Scientist: The target is a GRAM domain-containing protein from Actinomycetes, with this sequence: MSELRERAARSGLAPGEQVLRYASVVPARSAKGLGVNLGGVVANQVMGRVGASGGGQGSVASQMPRTSGALLLRVTDRRVGLVEPLDGTPVWEVPRSWVARIERRPRLQLMARFRVHYADGSWLAFLTFRRRTVEEFRSVLG

The starting design is an 80-residue minibinder: DSIERGMAIAKNLAKAMKDPKIKKKLEELLRLAEASYKAGDYADAIDLIEEAGLTFFSNDHSTTDTTPGFKEMERILDDN

Predicted complex (target, then binder):
Amino acid sequence: MSELRERAARSGLAPGEQVLRYASVVPARSAKGLGVNLGGVVANQVMGRVGASGGGQGSVASQMPRTSGALLLRVTDRRVGLVEPLDGTPVWEVPRSWVARIERRPRLQLMARFRVHYADGSWLAFLTFRRRTVEEFRSVLG
Amino acid sequence: DSIERGMAIAKNLAKAMKDPKIKKKLEELLRLAEASYKAGDYADAIDLIEEAGLTFFSNDHSTTDTTPGFKEMERILDDN
């Protein structure tokens, strides 16, 4: 088991809090320029149509700060959110009960894509490398 | 072996990156992956290779065809 990544994933947890799943993701709103192509198709046209988030001002999804680069999506028995991959510094977290489900989406630029839906009907889209990672998040969140 | 190939791909991605801030990040991830690999921490090396790939493919790199590198990196990650 990875000592570096496990230490980051366990950073800042309450006593007895358990990590259920974590993996590297990129929030879709943070994805820029899209040079990955299969025959020259630019995936930014798809991103513009399907959006990176849903919900209005004041929604759970609207509270996520602007970020850059890859982050760890961390699911514990108490919270779900984003932490820095190297040291586990929290970027943005919500109570576990605020997450309603994970929705698998079609790939974008070859990368797997999914939405985290929140209890208020808002949602955030994420990219990750493998579909297996999306299914693992679904197994712990619904 | 496959982890060494993953690091070689990540090195090529870093060379192809035009944005100097992102390039510096990729180079740091690669250095950490190589150090983890040398220390025998193979799971850490794989995670750092994946983070490098996500970092590259989520940023502007439209001037370089990296589709073959993506597919090979995906296979390496799935195999480990």
């Amino acid at each position: 088991m990875s000592e570096l990544r496990e230490r980051a994933a366990r950073s800042g947890l309450a006593p007895g809090e358990q990590v259920l799943r974590y993996a590297s993701v990129v929030p879709a709103r943070s994805a820029k320029g899209l040079g990955v192509n299969l025959g020259g198709v630019v995936a930014n046209q798809v991103m513009g149509r399907v959006g990176a988030s849903g919900g209005g001002q004041g929604s759970v999804a609207s509270q996520m700060p602007r970020t850059s680069g890859a982050l760890l999506l961390r699911v514990t028995d108490r919270r779900v959110g984003l932490v820095e991959p190297l040291d586990g510094t929290p970027v943005w977290e919500v109570p576990r009960s605020w997450v309603a489900r994970i929705e698998r989406r079609p790939r974008l630029q070859l990368m797997a894509r999914f939405r985290v839906h929140y209890a208020d009907g808002s949602w955030l889209a994420f990219l990750t490398f493998r579909r297996r990672t999306v299914e693992e998040f679904r197994s712990v969140l619904g | 072996d496959s982890i060494e190939r993953g690091m070689a791909i990540a090195k090529n991605l870093a060379k192809a990156m035009k944005d100097p801030k992102i390039k510096k990040k990729l180079e740091e991830l690669l250095r950490l992956a190589e150090a983890s690999y040398k220390a025998g921490d193979y799971a850490d090396a794989i995670d750092l290779i994946e983070e490098a790939g996500l970092t590259f493919f989520s940023n502007d790199h439209s001037t370089t065809d990296t589709t073959p590198g993506f597919k090979e990196m995906e296979r390496i990650l799935d195999d480990n």

Where do they meet?

Colleague: The binder's third and fourth helices cover a site with target strand residues such as S24, V25 and T128 near its middle. Around them lie the target's N-terminal S2, L4 and R5, and loops carrying A70, P85, L110, M111, F129 and R130. All the structures and binding changes here come from a computational model, not from measurement.

Scientist: The first round combines S58K, E74Q and L77V. On the target, S58 touches V26 and shares a backbone hydrogen bond with K32, E74 forms a salt bridge with R107, and L77 rests against F129 and R130. What happens?

Colleague: The result is a better predicted binder, so all three swaps carry forward. In a shifted pose, K58 lies against the target's V26 and S68 and hydrogen-bonds to the P27 backbone. Q74 bonds to the backbones of target L110 and F129, while V77 keeps the F129 contact and a backbone bond to R130. The new backbone bonds may help, but this round cannot separate the swaps.

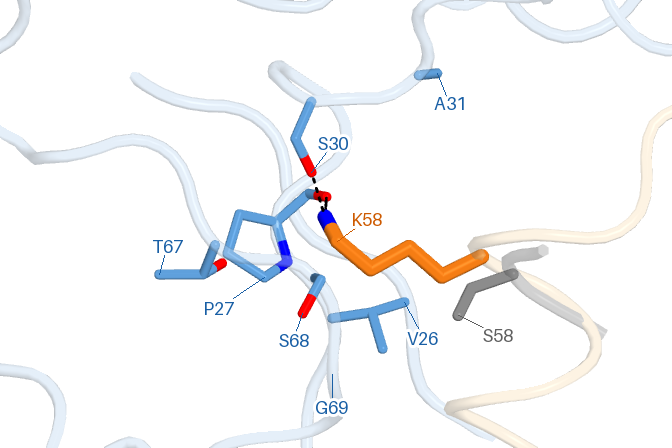
S58K near target V26, P27 and S68, with the old side chain gray, the new one orange and target residues blue. The close-ups each come from a single predicted structure, whose polar contacts are dashed; the text follows the consensus of the predictions, so the two can differ.

Scientist: Next come D44V, D47N and Q74S together. D44 hydrogen-bonds to target S2 and the backbones of E3 and L4, D47 contacts S2 and R5, and Q74 holds the backbones you just described. How does that fare?

Colleague: It is a large predicted loss against the best design so far, and the model cannot place the binder reliably. Valine has no hydrogen-bonding side chain, and serine probably falls short of glutamine's reach, though any of the three could be responsible.

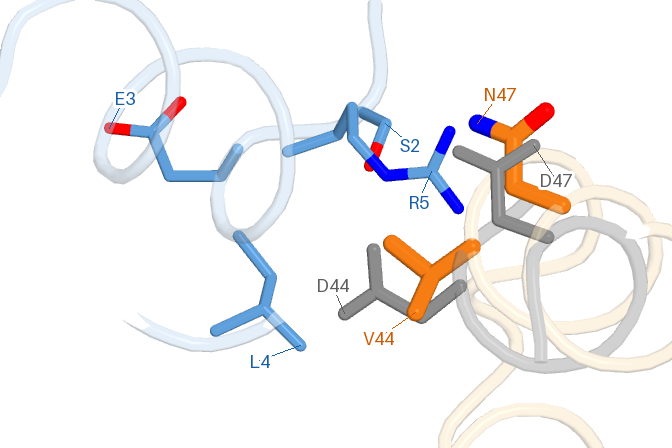
D47N and D44V beside target S2, E3, L4 and R5.

Scientist: What about V77E alone? That fourth-helix valine touches target F129, and its backbone bonds to R130.

Colleague: The swap is predicted to be very harmful, with no dependable pose. Although an arginine is nearby, the side chain faces the target's phenylalanine ring, which is probably a poor neighbor for a carboxylate.

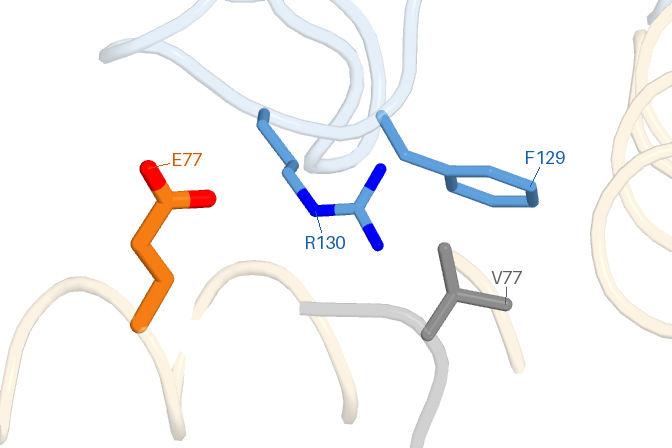
V77E laid onto the earlier design's pose, with target F129 and R130.

Scientist: The next round makes L54M, T55I and T64Q. In the third helix, L54 nestles among target S24, V25, A70, T128 and F129, and T55 hydrogen-bonds to the A70 backbone. T64, in a loop, grazes target Q109.

Colleague: By the model, this variant is far less likely to bind, and its placement is uncertain. Isoleucine removes threonine's hydroxyl, and flexible methionine may fit less snugly than leucine, but the effects are entangled.

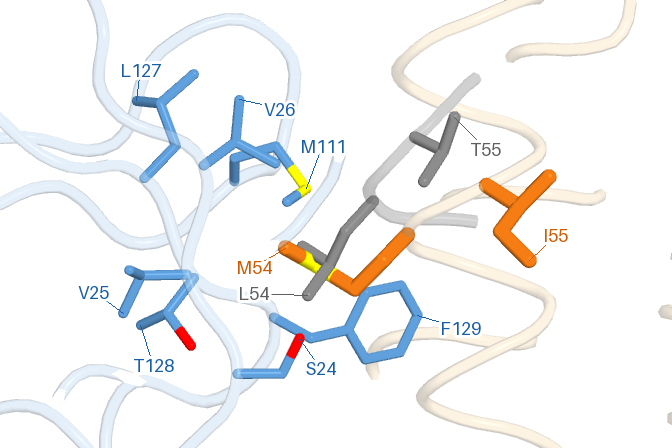
L54M and T55I with target S24, V25, T128 and F129.

Scientist: And L54G by itself, at that leucine between the target's strands and F129?

Colleague: That gives a much poorer predicted binder, with no trustworthy arrangement of the chains. Glycine presumably leaves a hole in the middle of the interface, and it may also loosen the helix.

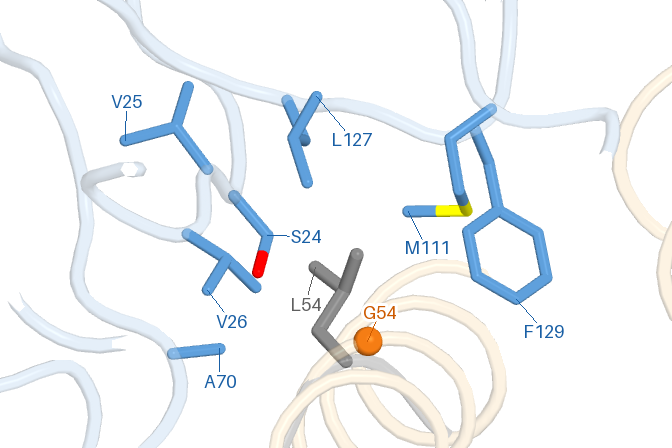
L54G among target S24, V25, A70 and F129.

Scientist: V77W puts a large aromatic group where valine meets target F129. What does the model say?

Colleague: It is predicted to be strongly deleterious. There are no reliable new contacts to inspect, but tryptophan may be too bulky. Leucine and valine both fit here in modelled complexes, which suggests a place for a modest aliphatic side chain.

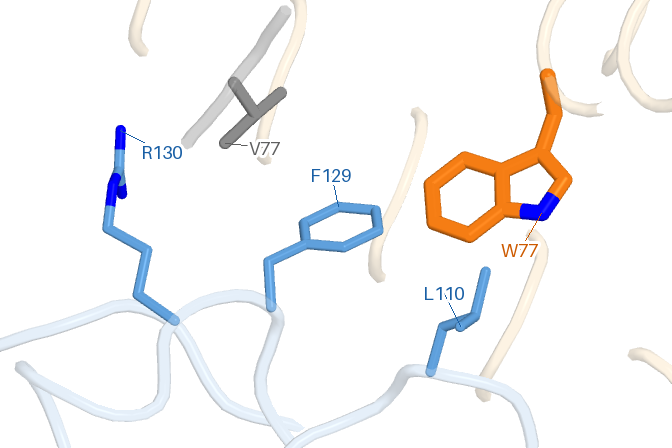
V77W overlaid on the earlier design's pose, near target L110, F129 and R130.

Scientist: Next door is D78P. The aspartate lies against target R130 and makes a salt bridge and a backbone hydrogen bond with R132.

Colleague: The predicted loss is large, and the model settles on no convincing pose. Proline removes the negative charge facing those arginines and lacks the amide hydrogen a helix uses. Either could explain it.

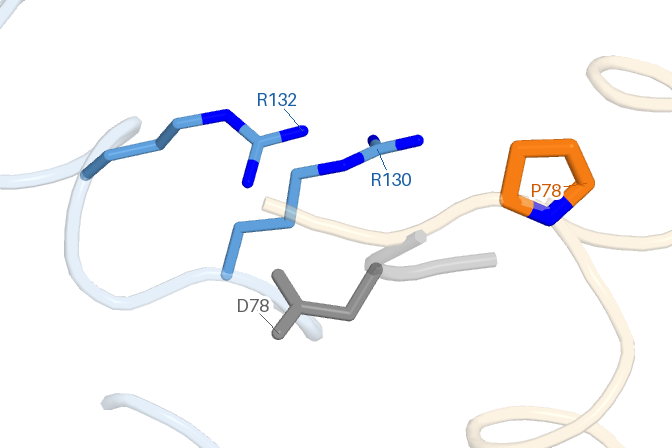
D78P placed on the earlier design's pose, beside target R130 and R132.

Scientist: Back in the third helix, what about D47Y? The aspartate touches and hydrogen-bonds with target S2 and R5.

Colleague: That is predicted to be beneficial, and it becomes the best design so far. Y47 still touches S2 and R5, but also reaches the target's L4, L72 and P85 and hydrogen-bonds to the P85 backbone. The ring probably covers a nonpolar patch that aspartate cannot use. Elsewhere, the binder's E50 and E51 pick up target S24, and F57 meets target V36.

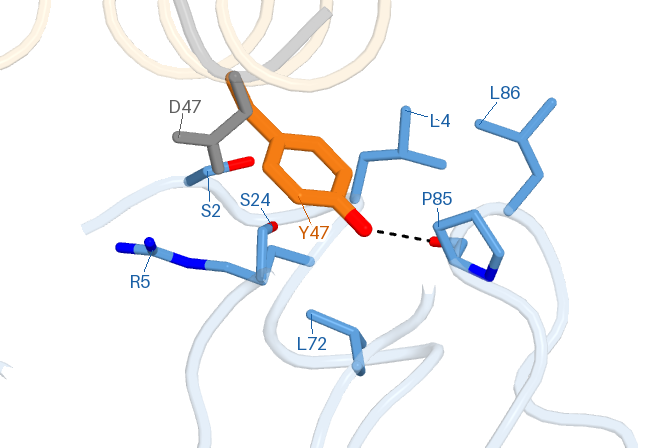
D47Y with target S2, L4, R5, L72 and P85.

Scientist: I22V trims a second-helix residue that only brushes target S68. Does it matter?

Colleague: It is predicted to be neutral, so I22 stays. Valine makes no consistent target contact. The contact between binder F57 and target V36 also disappears, suggesting that it contributes little.

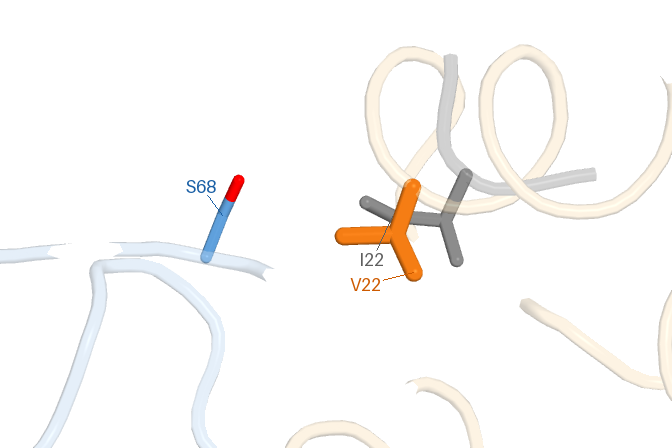
I22V and target S68.

Scientist: Then there is N80S, at the binder's C terminus, where asparagine has a glancing contact with target R130.

Colleague: This one is a predicted gain and is carried forward. Serine only skims R130 as well, so the contacts do not explain the result.

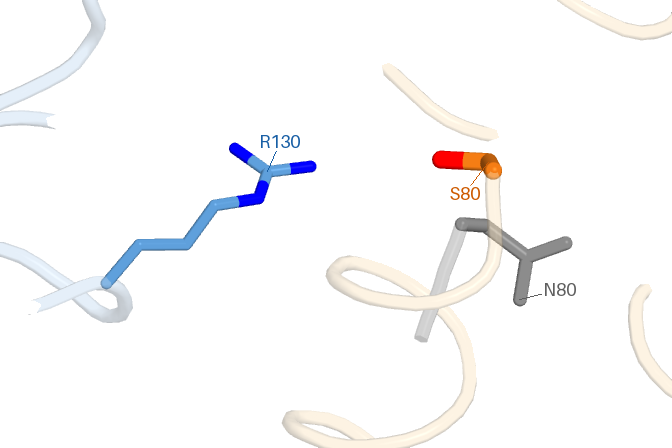
N80S near target R130.

Scientist: S62L changes the loop between the binder's third and fourth helices. The serine has no lasting contact with the target. What follows?

Colleague: The design is more likely to bind, by the model, and L62 joins the best design so far. It rests against target L110. Pairing the leucines plausibly buries extra nonpolar surface at the edge of the site.

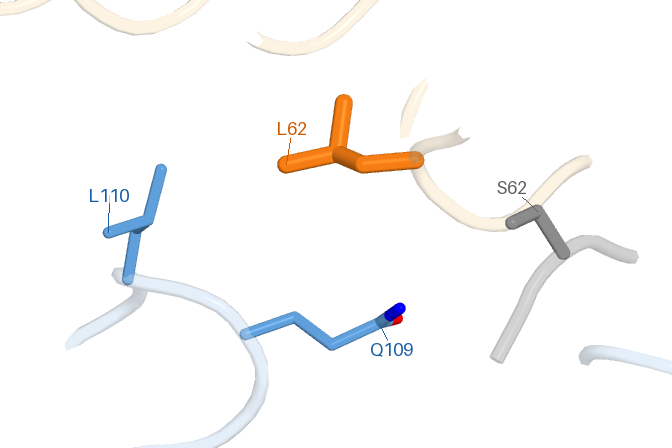
S62L with the old binder laid onto the new pose, beside target Q109 and L110.

Scientist: Q74E restores the starting residue. At this point the glutamine lies against target F129 and hydrogen-bonds to its backbone.

Colleague: That swap is predicted to be highly harmful, leaving the pose unresolved. Glutamine can donate a hydrogen bond to a backbone carbonyl, whereas charged glutamate cannot. E74 pairs with target R107 in the starting design, but that may not compensate after the shift in pose. So Q74 appears important, at least in the present background.

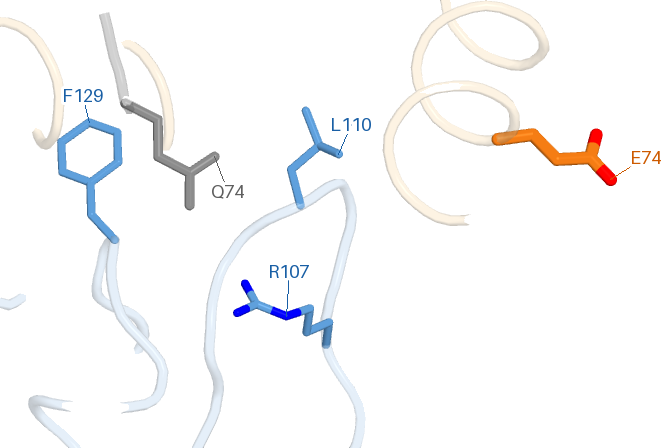
Q74E set onto the earlier design's pose, with target R107, L110 and F129.

Scientist: S80N is also a reversal, replacing the serine that skims target R130. How does it compare?

Colleague: Predicted binding is about the same, and S80 stays. Asparagine makes only faint contact with target R130 and R132. Since undoing N80S has no clear cost here, its earlier predicted gain deserves caution.

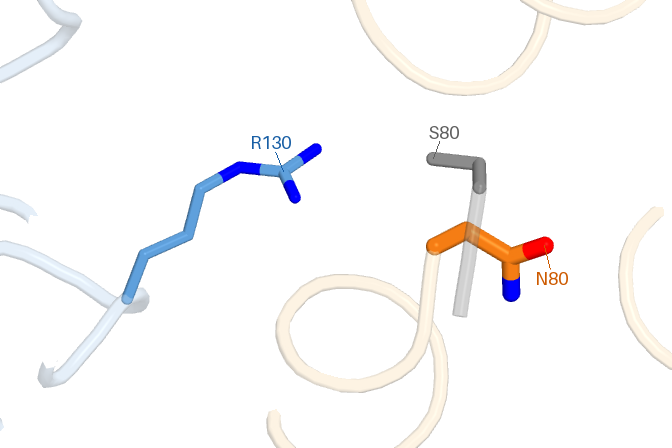
S80N near target R130.

Scientist: The next round is L54E. It puts an acid where leucine contacts target S24, V25, A70, T128 and F129. What does that do?

Colleague: It makes a far poorer predicted binder, without a credible pose. Burying a carboxylate among those mostly nonpolar groups would probably strip away its water with little in return.

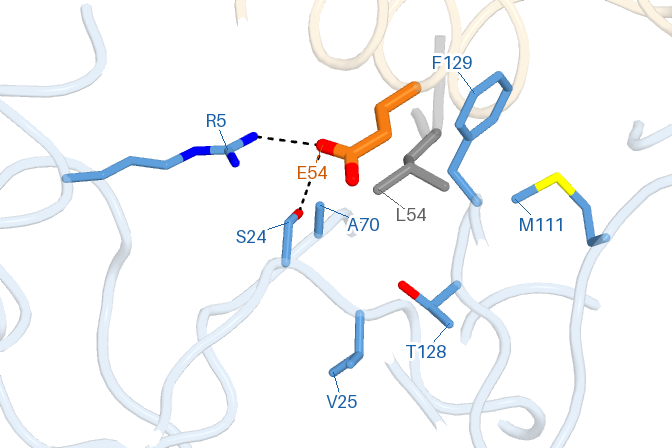
L54E among target S24, V25, A70, T128 and F129.

Scientist: What about D19E, which lengthens a binder loop residue that just grazes target K32?

Colleague: It is predicted to be harmless but offers no advantage, so it is not kept. Glutamate finds no regular partner on the target, as might be expected at the periphery.

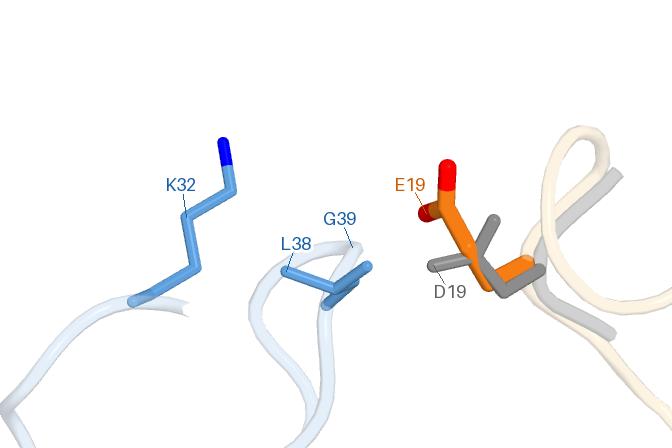
D19E with target K32, L38 and G39.

Scientist: E51V removes a charge from the third helix. The glutamate hydrogen-bonds to target S24 and leans on P85.

Colleague: There is no clear predicted gain or loss, and E51 is retained. Valine keeps the P85 contact and gives up the S24 bond. That bond may be worth little, since water can satisfy both partners.

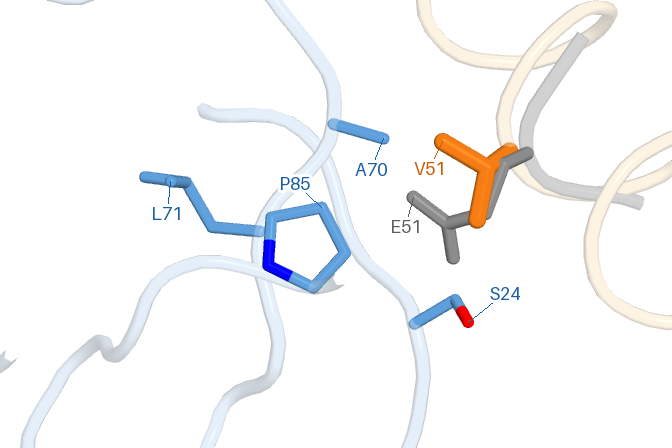
E51V beside target S24, A70, L71 and P85.

Scientist: And L54Y, which brings an aromatic ring into the leucine's spot among target S24, V25, A70, T128 and F129?

Colleague: The model makes it much less likely to bind and gives no secure placement. Tyrosine is probably too large for the space. Together with glycine and glutamate, it suggests that this position needs both a particular size and a nonpolar surface.

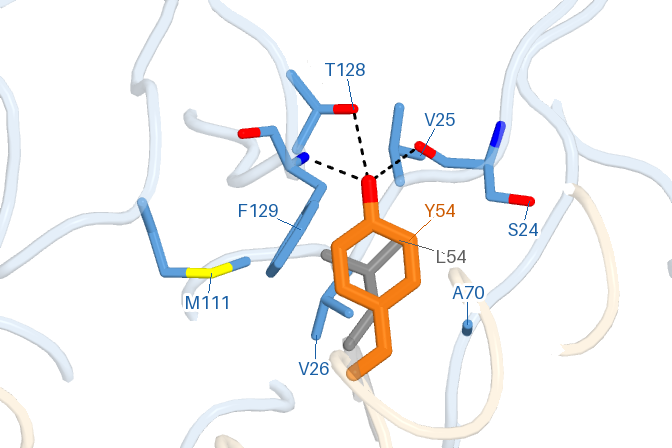
L54Y with target S24, V25, A70, M111 and F129.

Scientist: Which design comes out best overall?

Colleague: The one carrying D47Y, S58K, S62L, E74Q, L77V and N80S. It is a far better predicted binder than the start, with a confidently modelled interface. Its sequence is: DSIERGMAIAKNLAKAMKDPKIKKKLEELLRLAEASYKAGDYADAIYLIEEAGLTFFKNDHLTTDTTPGFKEMQRIVDDS

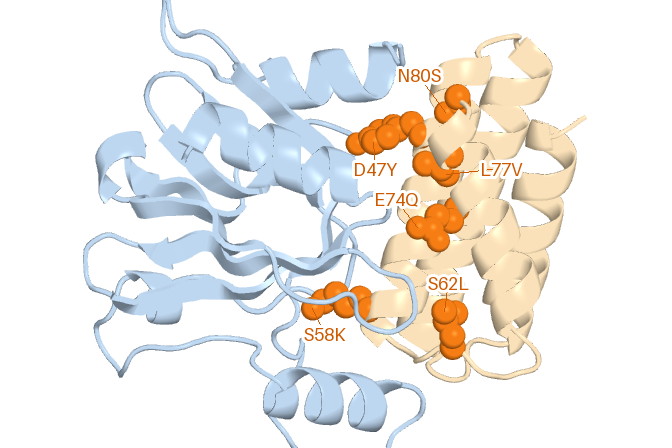
The whole final complex, with the target pale blue, the binder pale orange and side chains that differ from the start as orange spheres.

Scientist: So what does this target want from a binder?

Colleague: The predictions favor leucine at binder position 54, fitted between the target's strands and F129. They favor extending the nonpolar contact with tyrosine at 47, against target L4, L72 and P85, and leucine at 62, against target L110. Along the fourth helix, they prefer glutamine at 74 for the F129 backbone, a compact aliphatic residue at 77, and aspartate at 78 by target R130. The binder's D44, T55 and K58 also bond to the target's backbone, though none is changed alone.

Binder positions 19, 22 and 51 tolerate the swaps tried, and the preference at 80 is uncertain. The predictions argue against glycine, an acid or a large ring at 54, an acid at 74, an acid or a bulky ring at 77, and proline at 78.